User: The target is a WXG100 family type VII secretion target from Bacillota: MAQIQISSEDVMAYSKQVDAYANEIRTVFNEIESRMYYVESIWQSPASKHFMEEFQTLNPAMMSYLDTLARFSTYLHQTANLYQENEQCLMSHE

The starting minibinder is: MEEVIRELSEEGERLLAILKRNDRPAYEHLSKALRELRASGASDQETVFGFYLSVLRYFKEVAKQ

Computed backbone of the complex, before any changes:
């Protein structure tokens, strides 16, 4: 009988991929945010104000997405650890 | 200004490369958005800012899920 369709090792590997992705994309968005605020400080026109207003409205949702990715990675790590512990417990001998 | 627009364009290409490796649907959607902005005759500034707004709108929708 199939016990687990996904191994604890598969979940852990996926968790590491999600973590790496979250870190890479967070780094890029932090750099973009910094450059956008610099642009606001030196370019004040109707066009730049429009872009900055929409950016500021949307940016918190991006930060929430990045937080969600980080929490998902943590959840996957915890799940993999629990599966591994259960697997070891079931296989152990006295 | 032109230097900042160039830097933002380079960051946009880096973002697309990250998405191509990690989130294919996002890459397909956002690379299409970038191509459409370029085809529309938008200036470099309009293209870069329009692209980043498209990125933020996309991930706002993803965050609602």

Where do they meet?

Advisor: The binder's first and third helices cover a mostly helical, hydrophobic surface that includes target Ile32, Met36, Phe51, Phe55, Leu58 and Met62. Target Glu24, Glu31, Arg35 and Glu54 add charges. All structures and outcomes here are computed, with nothing measured.

User: The first trial combines L15R and K60G. True or false: predicted binding weakens.

Advisor: True, so the starting design remains the current lead. Binder Leu15 rests against target Ile25 and Phe29, and binder Lys60 against target Ala61. The variant cannot be placed reliably. Burying a charge or loosening a helix with glycine could each be responsible.

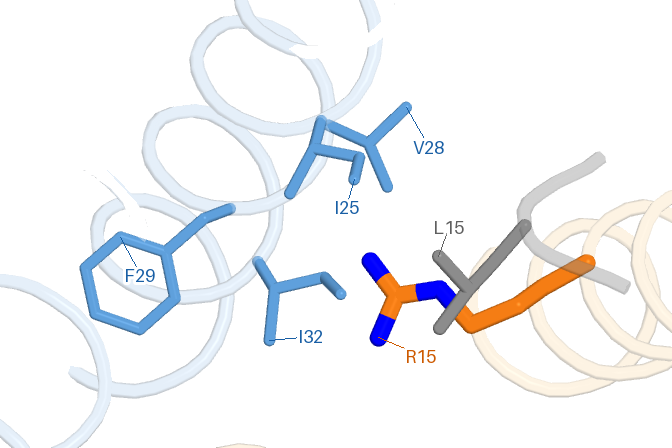
L15R is shown with the old side chain gray, the new one orange, and target Ile25, Val28, Phe29 and Ile32 blue. These views use one predicted model apiece and draw its polar contacts as dashes; the text counts only contacts that most of the models share.

User: Is V4W expected to keep, gain or lose binding?

Advisor: Likely to keep it. Binder Val4, in the first helix, touches target Tyr38 and Val39. The variant's pose is uncertain, so contacts cannot explain this tolerance. Ties are not carried forward.

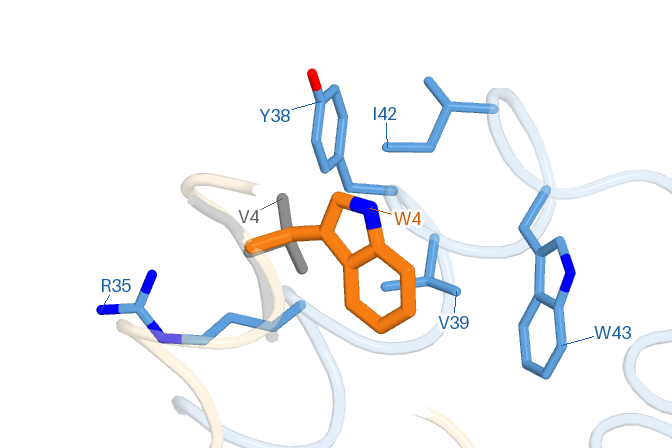
V4W appears with target Arg35, Tyr38, Val39, Ile42 and Trp43.

User: Is K60N favourable?

Advisor: Yes, it is predicted to be, and it joins the current lead. Both side chains touch target Ala61 from the third helix, while binder Ile18 gains contact with target Ile25. A shorter, uncharged residue may fit better, though the local contacts don't show why.

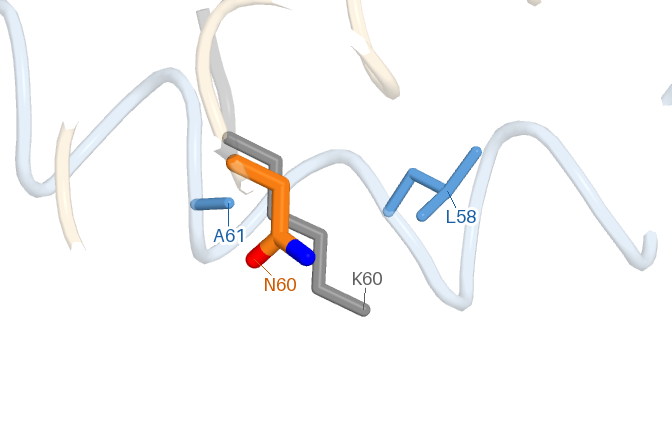
K60N is shown beside target Leu58 and Ala61.

User: Is E11L with Q45R an upgrade or a downgrade?

Advisor: A large predicted upgrade, and both are kept. In the first helix, binder Glu11 forms a salt bridge with target Arg35 but sits near the like charge of target Glu31. Leucine gives up the bridge and still packs against target Glu31 and Ile32. Binder residue 45, in the third helix, touches target Trp43 before and after, and packing on target Arg35 passes from binder Glu7 to Val4. Relief of repulsion is a plausible cause, but this trial isolates neither substitution.

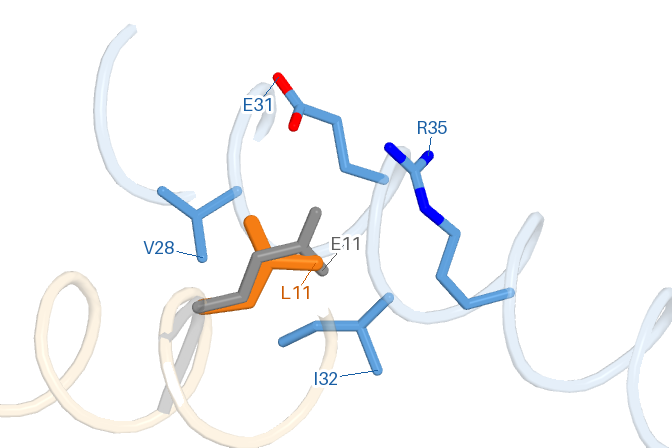
E11L appears among target Val28, Glu31, Ile32 and Arg35.

User: True or false: T47I with S54A weakens predicted binding.

Advisor: False; it is roughly equal. Neither third-helix position holds a steady contact with the target, before or after.

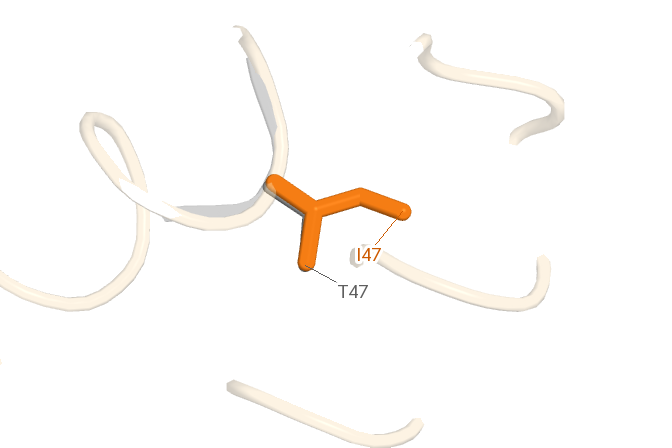
T47I is shown with no target residue close enough to draw.

User: Should the binder's R35D keep, gain or lose binding?

Advisor: It is expected to keep it. Neither side chain engages the target from the second helix, which probably makes the charge reversal harmless.

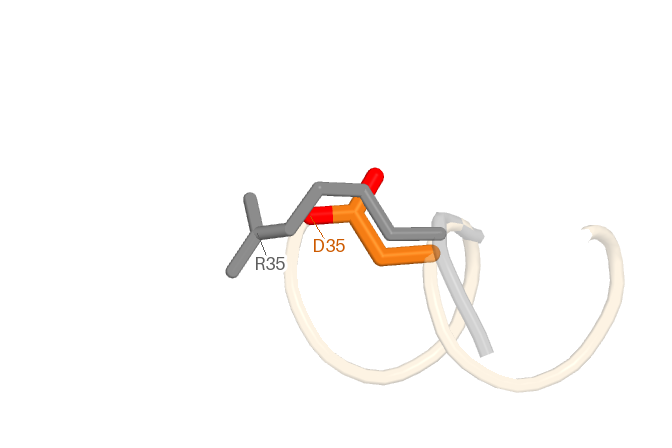
R35D appears with no target residue in drawing range.

User: Is L11S with F59Y favourable?

Advisor: Neutral, by prediction. Binder Ser11 keeps contact with target Ile32 but not Glu31, and packing on target Arg35 returns from binder Val4 to Glu7. Either ring at binder position 59 meets target Met62 and Tyr65. Unless the substitutions offset each other, lacking a negative charge may matter more at position 11 than being hydrophobic.

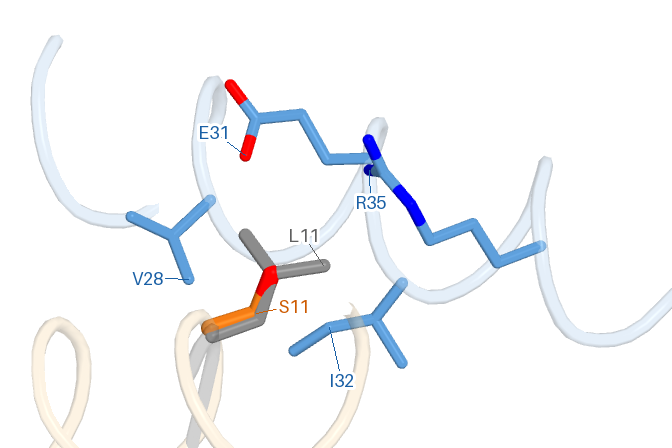
L11S is shown with target Val28, Glu31, Ile32 and Arg35.

User: Is L56A an upgrade or a downgrade?

Advisor: A predicted upgrade, and it enters the current lead. Binder Leu56, in the third helix, contacts target Phe29, Phe55, Leu58 and Met62, whereas alanine reaches only Leu58. However, binder Tyr52 now meets target Phe55, and binder Val55 and Phe59 meet target Leu58, while binder Asn60 leaves target Leu58 and Ala61. The smaller side chain may let the helix settle so that its neighbours pack better.

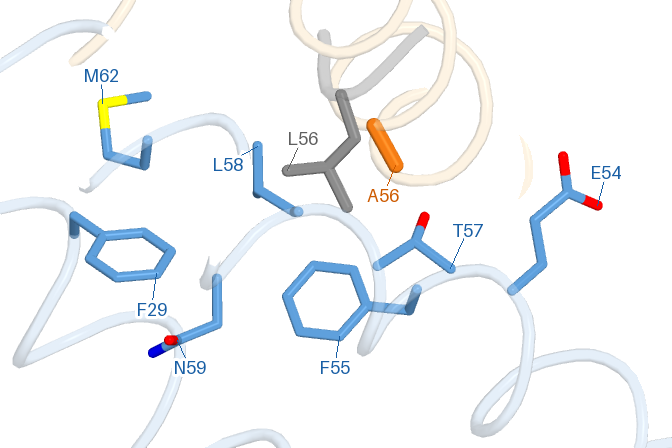
L56A appears with target residues including Phe29, Phe55, Leu58 and Met62.

User: True or false: R21K weakens predicted binding.

Advisor: False; it stays about level. Binder Arg21, in the first helix, forms a salt bridge with target Glu24. Lysine makes no lasting contact, suggesting the bridge is dispensable.

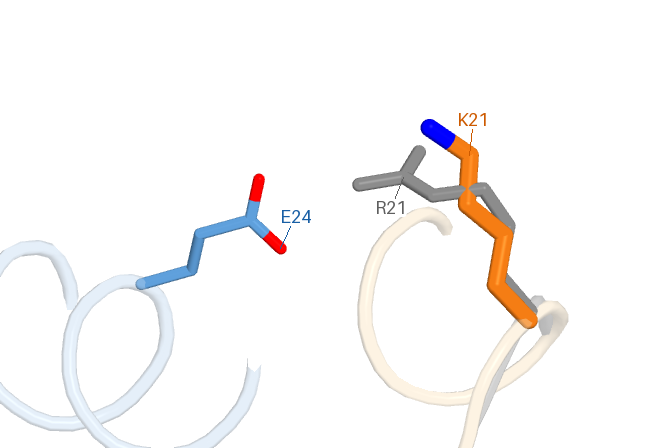
R21K is shown near target Glu24.

User: Does R45K keep, gain or lose binding?

Advisor: It is predicted to keep it. In the current lead, binder Arg45 no longer has a steady target contact. Lysine touches target Trp43 without evident benefit.

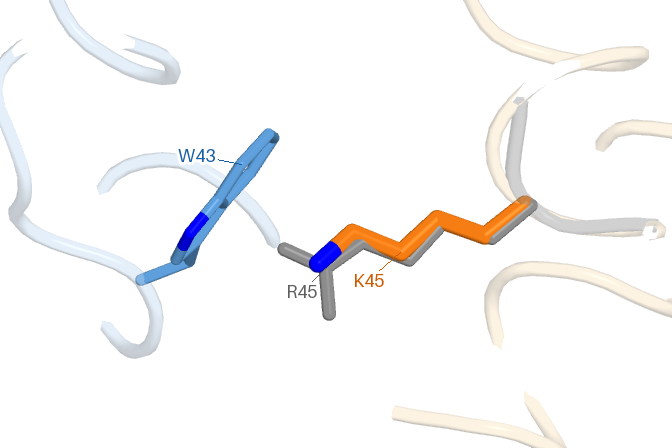
R45K appears beside target Trp43.

User: Is E7D with D23Y favourable?

Advisor: The prediction is neutral. The shorter acid at binder position 7 preserves the salt bridge to target Arg35. Binder loop residue 23 trades a hydrogen bond to target Tyr65 for packing against it, and binder Leu11 picks up target Val28.

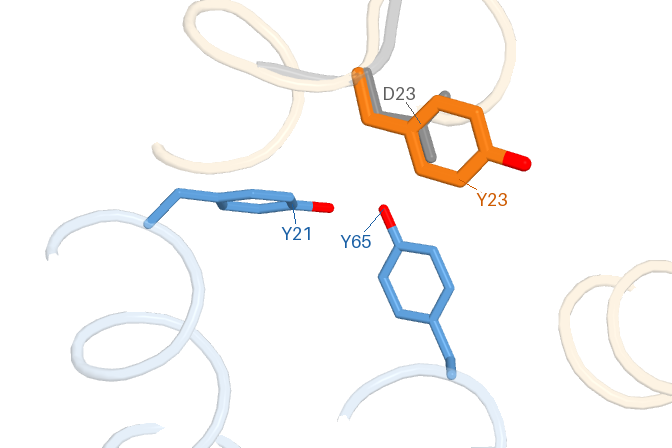
D23Y is shown with target Tyr21 and Tyr65.

User: Is R14K an upgrade or a downgrade?

Advisor: Neither; it is modelled as a sideways move. Lysine retains this first-helix contact with target Val28 but loses the salt bridge to target Glu31, which apparently adds little.

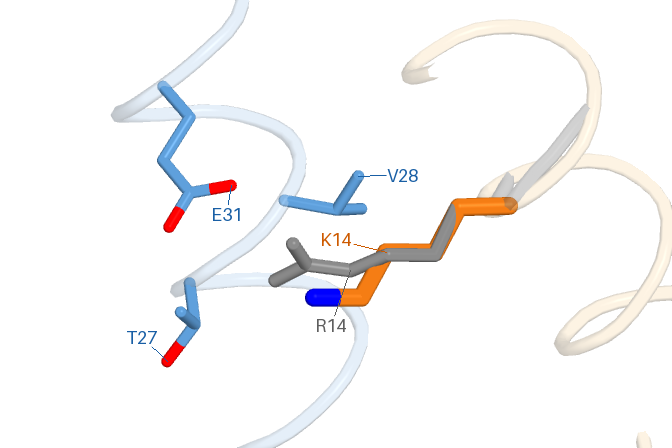
R14K appears near target Thr27, Val28 and Glu31.

User: True or false: L11W weakens predicted binding.

Advisor: False; it is much the same. Tryptophan keeps target Glu31, Ile32 and Arg35 and adds Val28, while binder Arg14 loses its bridge to Glu31. Position 11 seems to accept uncharged residues of very different sizes.

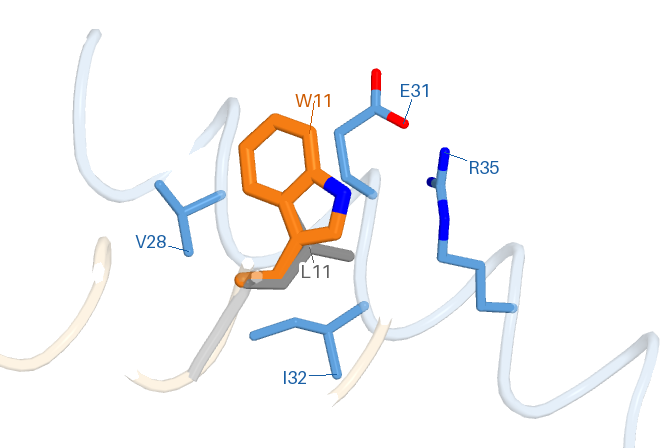
L11W is shown among target Val28, Glu31, Ile32 and Arg35.

User: Is F49V expected to keep, gain or lose binding?

Advisor: Likely to keep it. This third-helix position loses target Met36 and Val39 but retains Trp43 and Phe51. Binder Tyr52 gains contact with target Phe51, perhaps compensating.

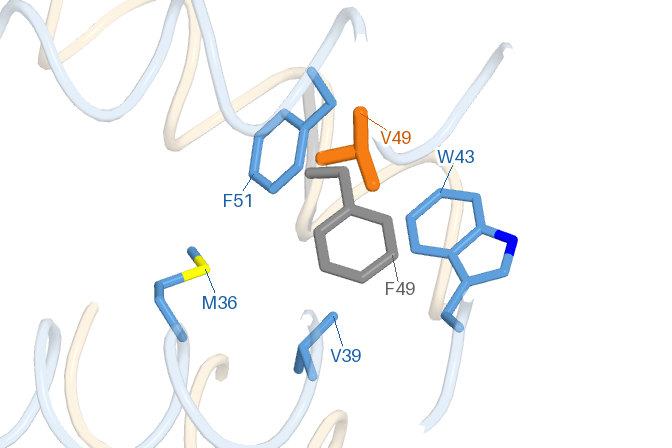
F49V appears with target Met36, Val39, Trp43 and Phe51.

User: Is L15M favourable?

Advisor: It is predicted to neither help nor harm. Both residues lie against target Val28 from the first helix, as suits similarly sized hydrophobic side chains.

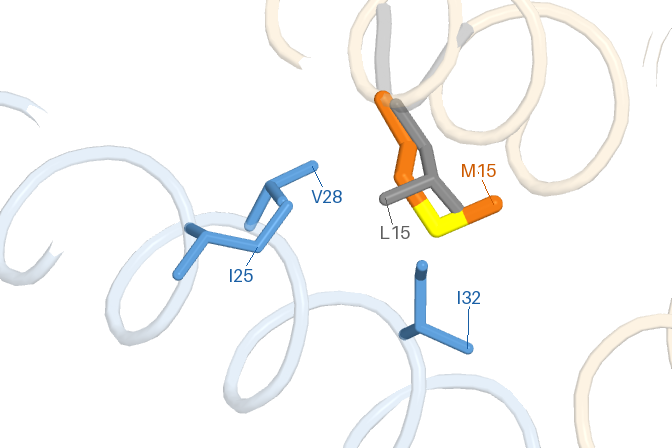
L15M is shown beside target Ile25, Val28 and Ile32.

User: Is R57H an upgrade or a downgrade?

Advisor: Neither, as computed. The third helix's salt bridge and packing with target Glu54 give way to a hydrogen bond, which may serve equally well.

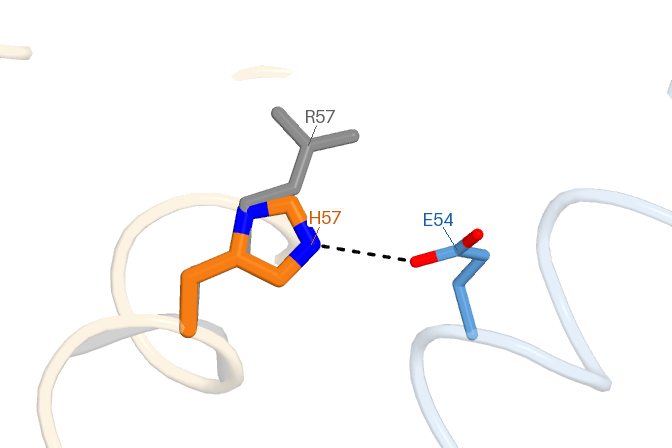
R57H appears next to target Glu54.

User: True or false: Y52F weakens predicted binding.

Advisor: False; it is about equal. Either ring reaches from the third helix to target Ile32, Met36 and Phe55, so the hydroxyl seems unnecessary.

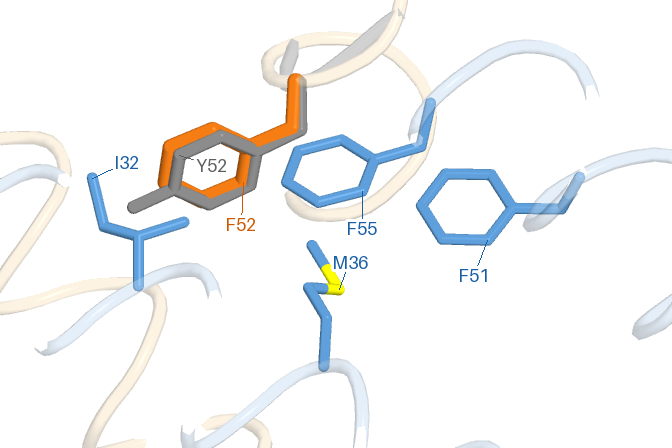
Y52F is shown with target Ile32, Met36, Phe51 and Phe55.

User: Should R21S keep, gain or lose binding?

Advisor: It is expected to keep it. Like lysine, serine drops the bridge to target Glu24 without forming another steady contact. Surface salt bridges often contribute little because water competes for the charges.

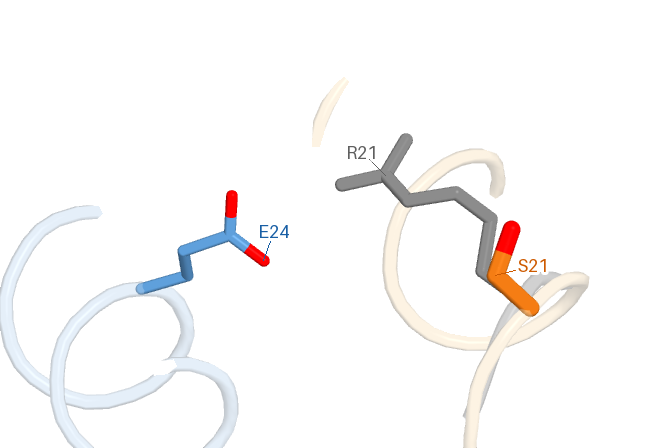
R21S appears near target Glu24.

User: Which design is best overall?

Advisor: The current lead, carrying E11L, Q45R, L56A and K60N, is predicted to bind far better than the start, with a confidently modelled interface: MEEVIRELSELGERLLAILKRNDRPAYEHLSKALRELRASGASDRETVFGFYLSVARYFNEVAKQ

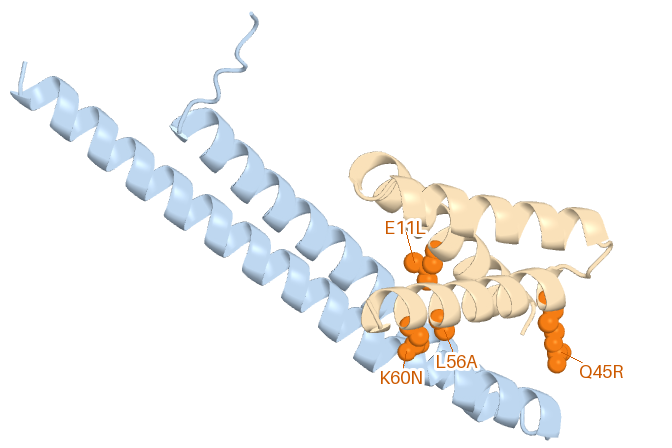
The final complex shows the target in pale blue, the binder in pale orange and the changed side chains as orange spheres.

User: What does this target want from a binder?

Advisor: The predictions favour two helices presenting a hydrophobic face. In the first, binder Val4, Leu8, Leu11, Leu15 and Ile18 cover the target from Tyr21 to Val39, though Leu8 and Ile18 are never varied. Position 11 appears to suit an uncharged residue, and position 15 accepts leucine or methionine.

In the third, the predictions favour small alanine at 56 against target Leu58, flanked by aromatic rings at 52 and 59 and hydrophobic residues at 49, 53 and 55. At 60 they prefer asparagine to lysine, and in the final design it hydrogen-bonds to target Thr57. The salt bridges from binder positions 14, 21 and 57 each look replaceable.

They suggest avoiding leucine's bulk at 56 and probably an acid at 11, beside target Glu31. They also disfavour arginine at 15 combined with glycine at 60, although neither can be blamed alone.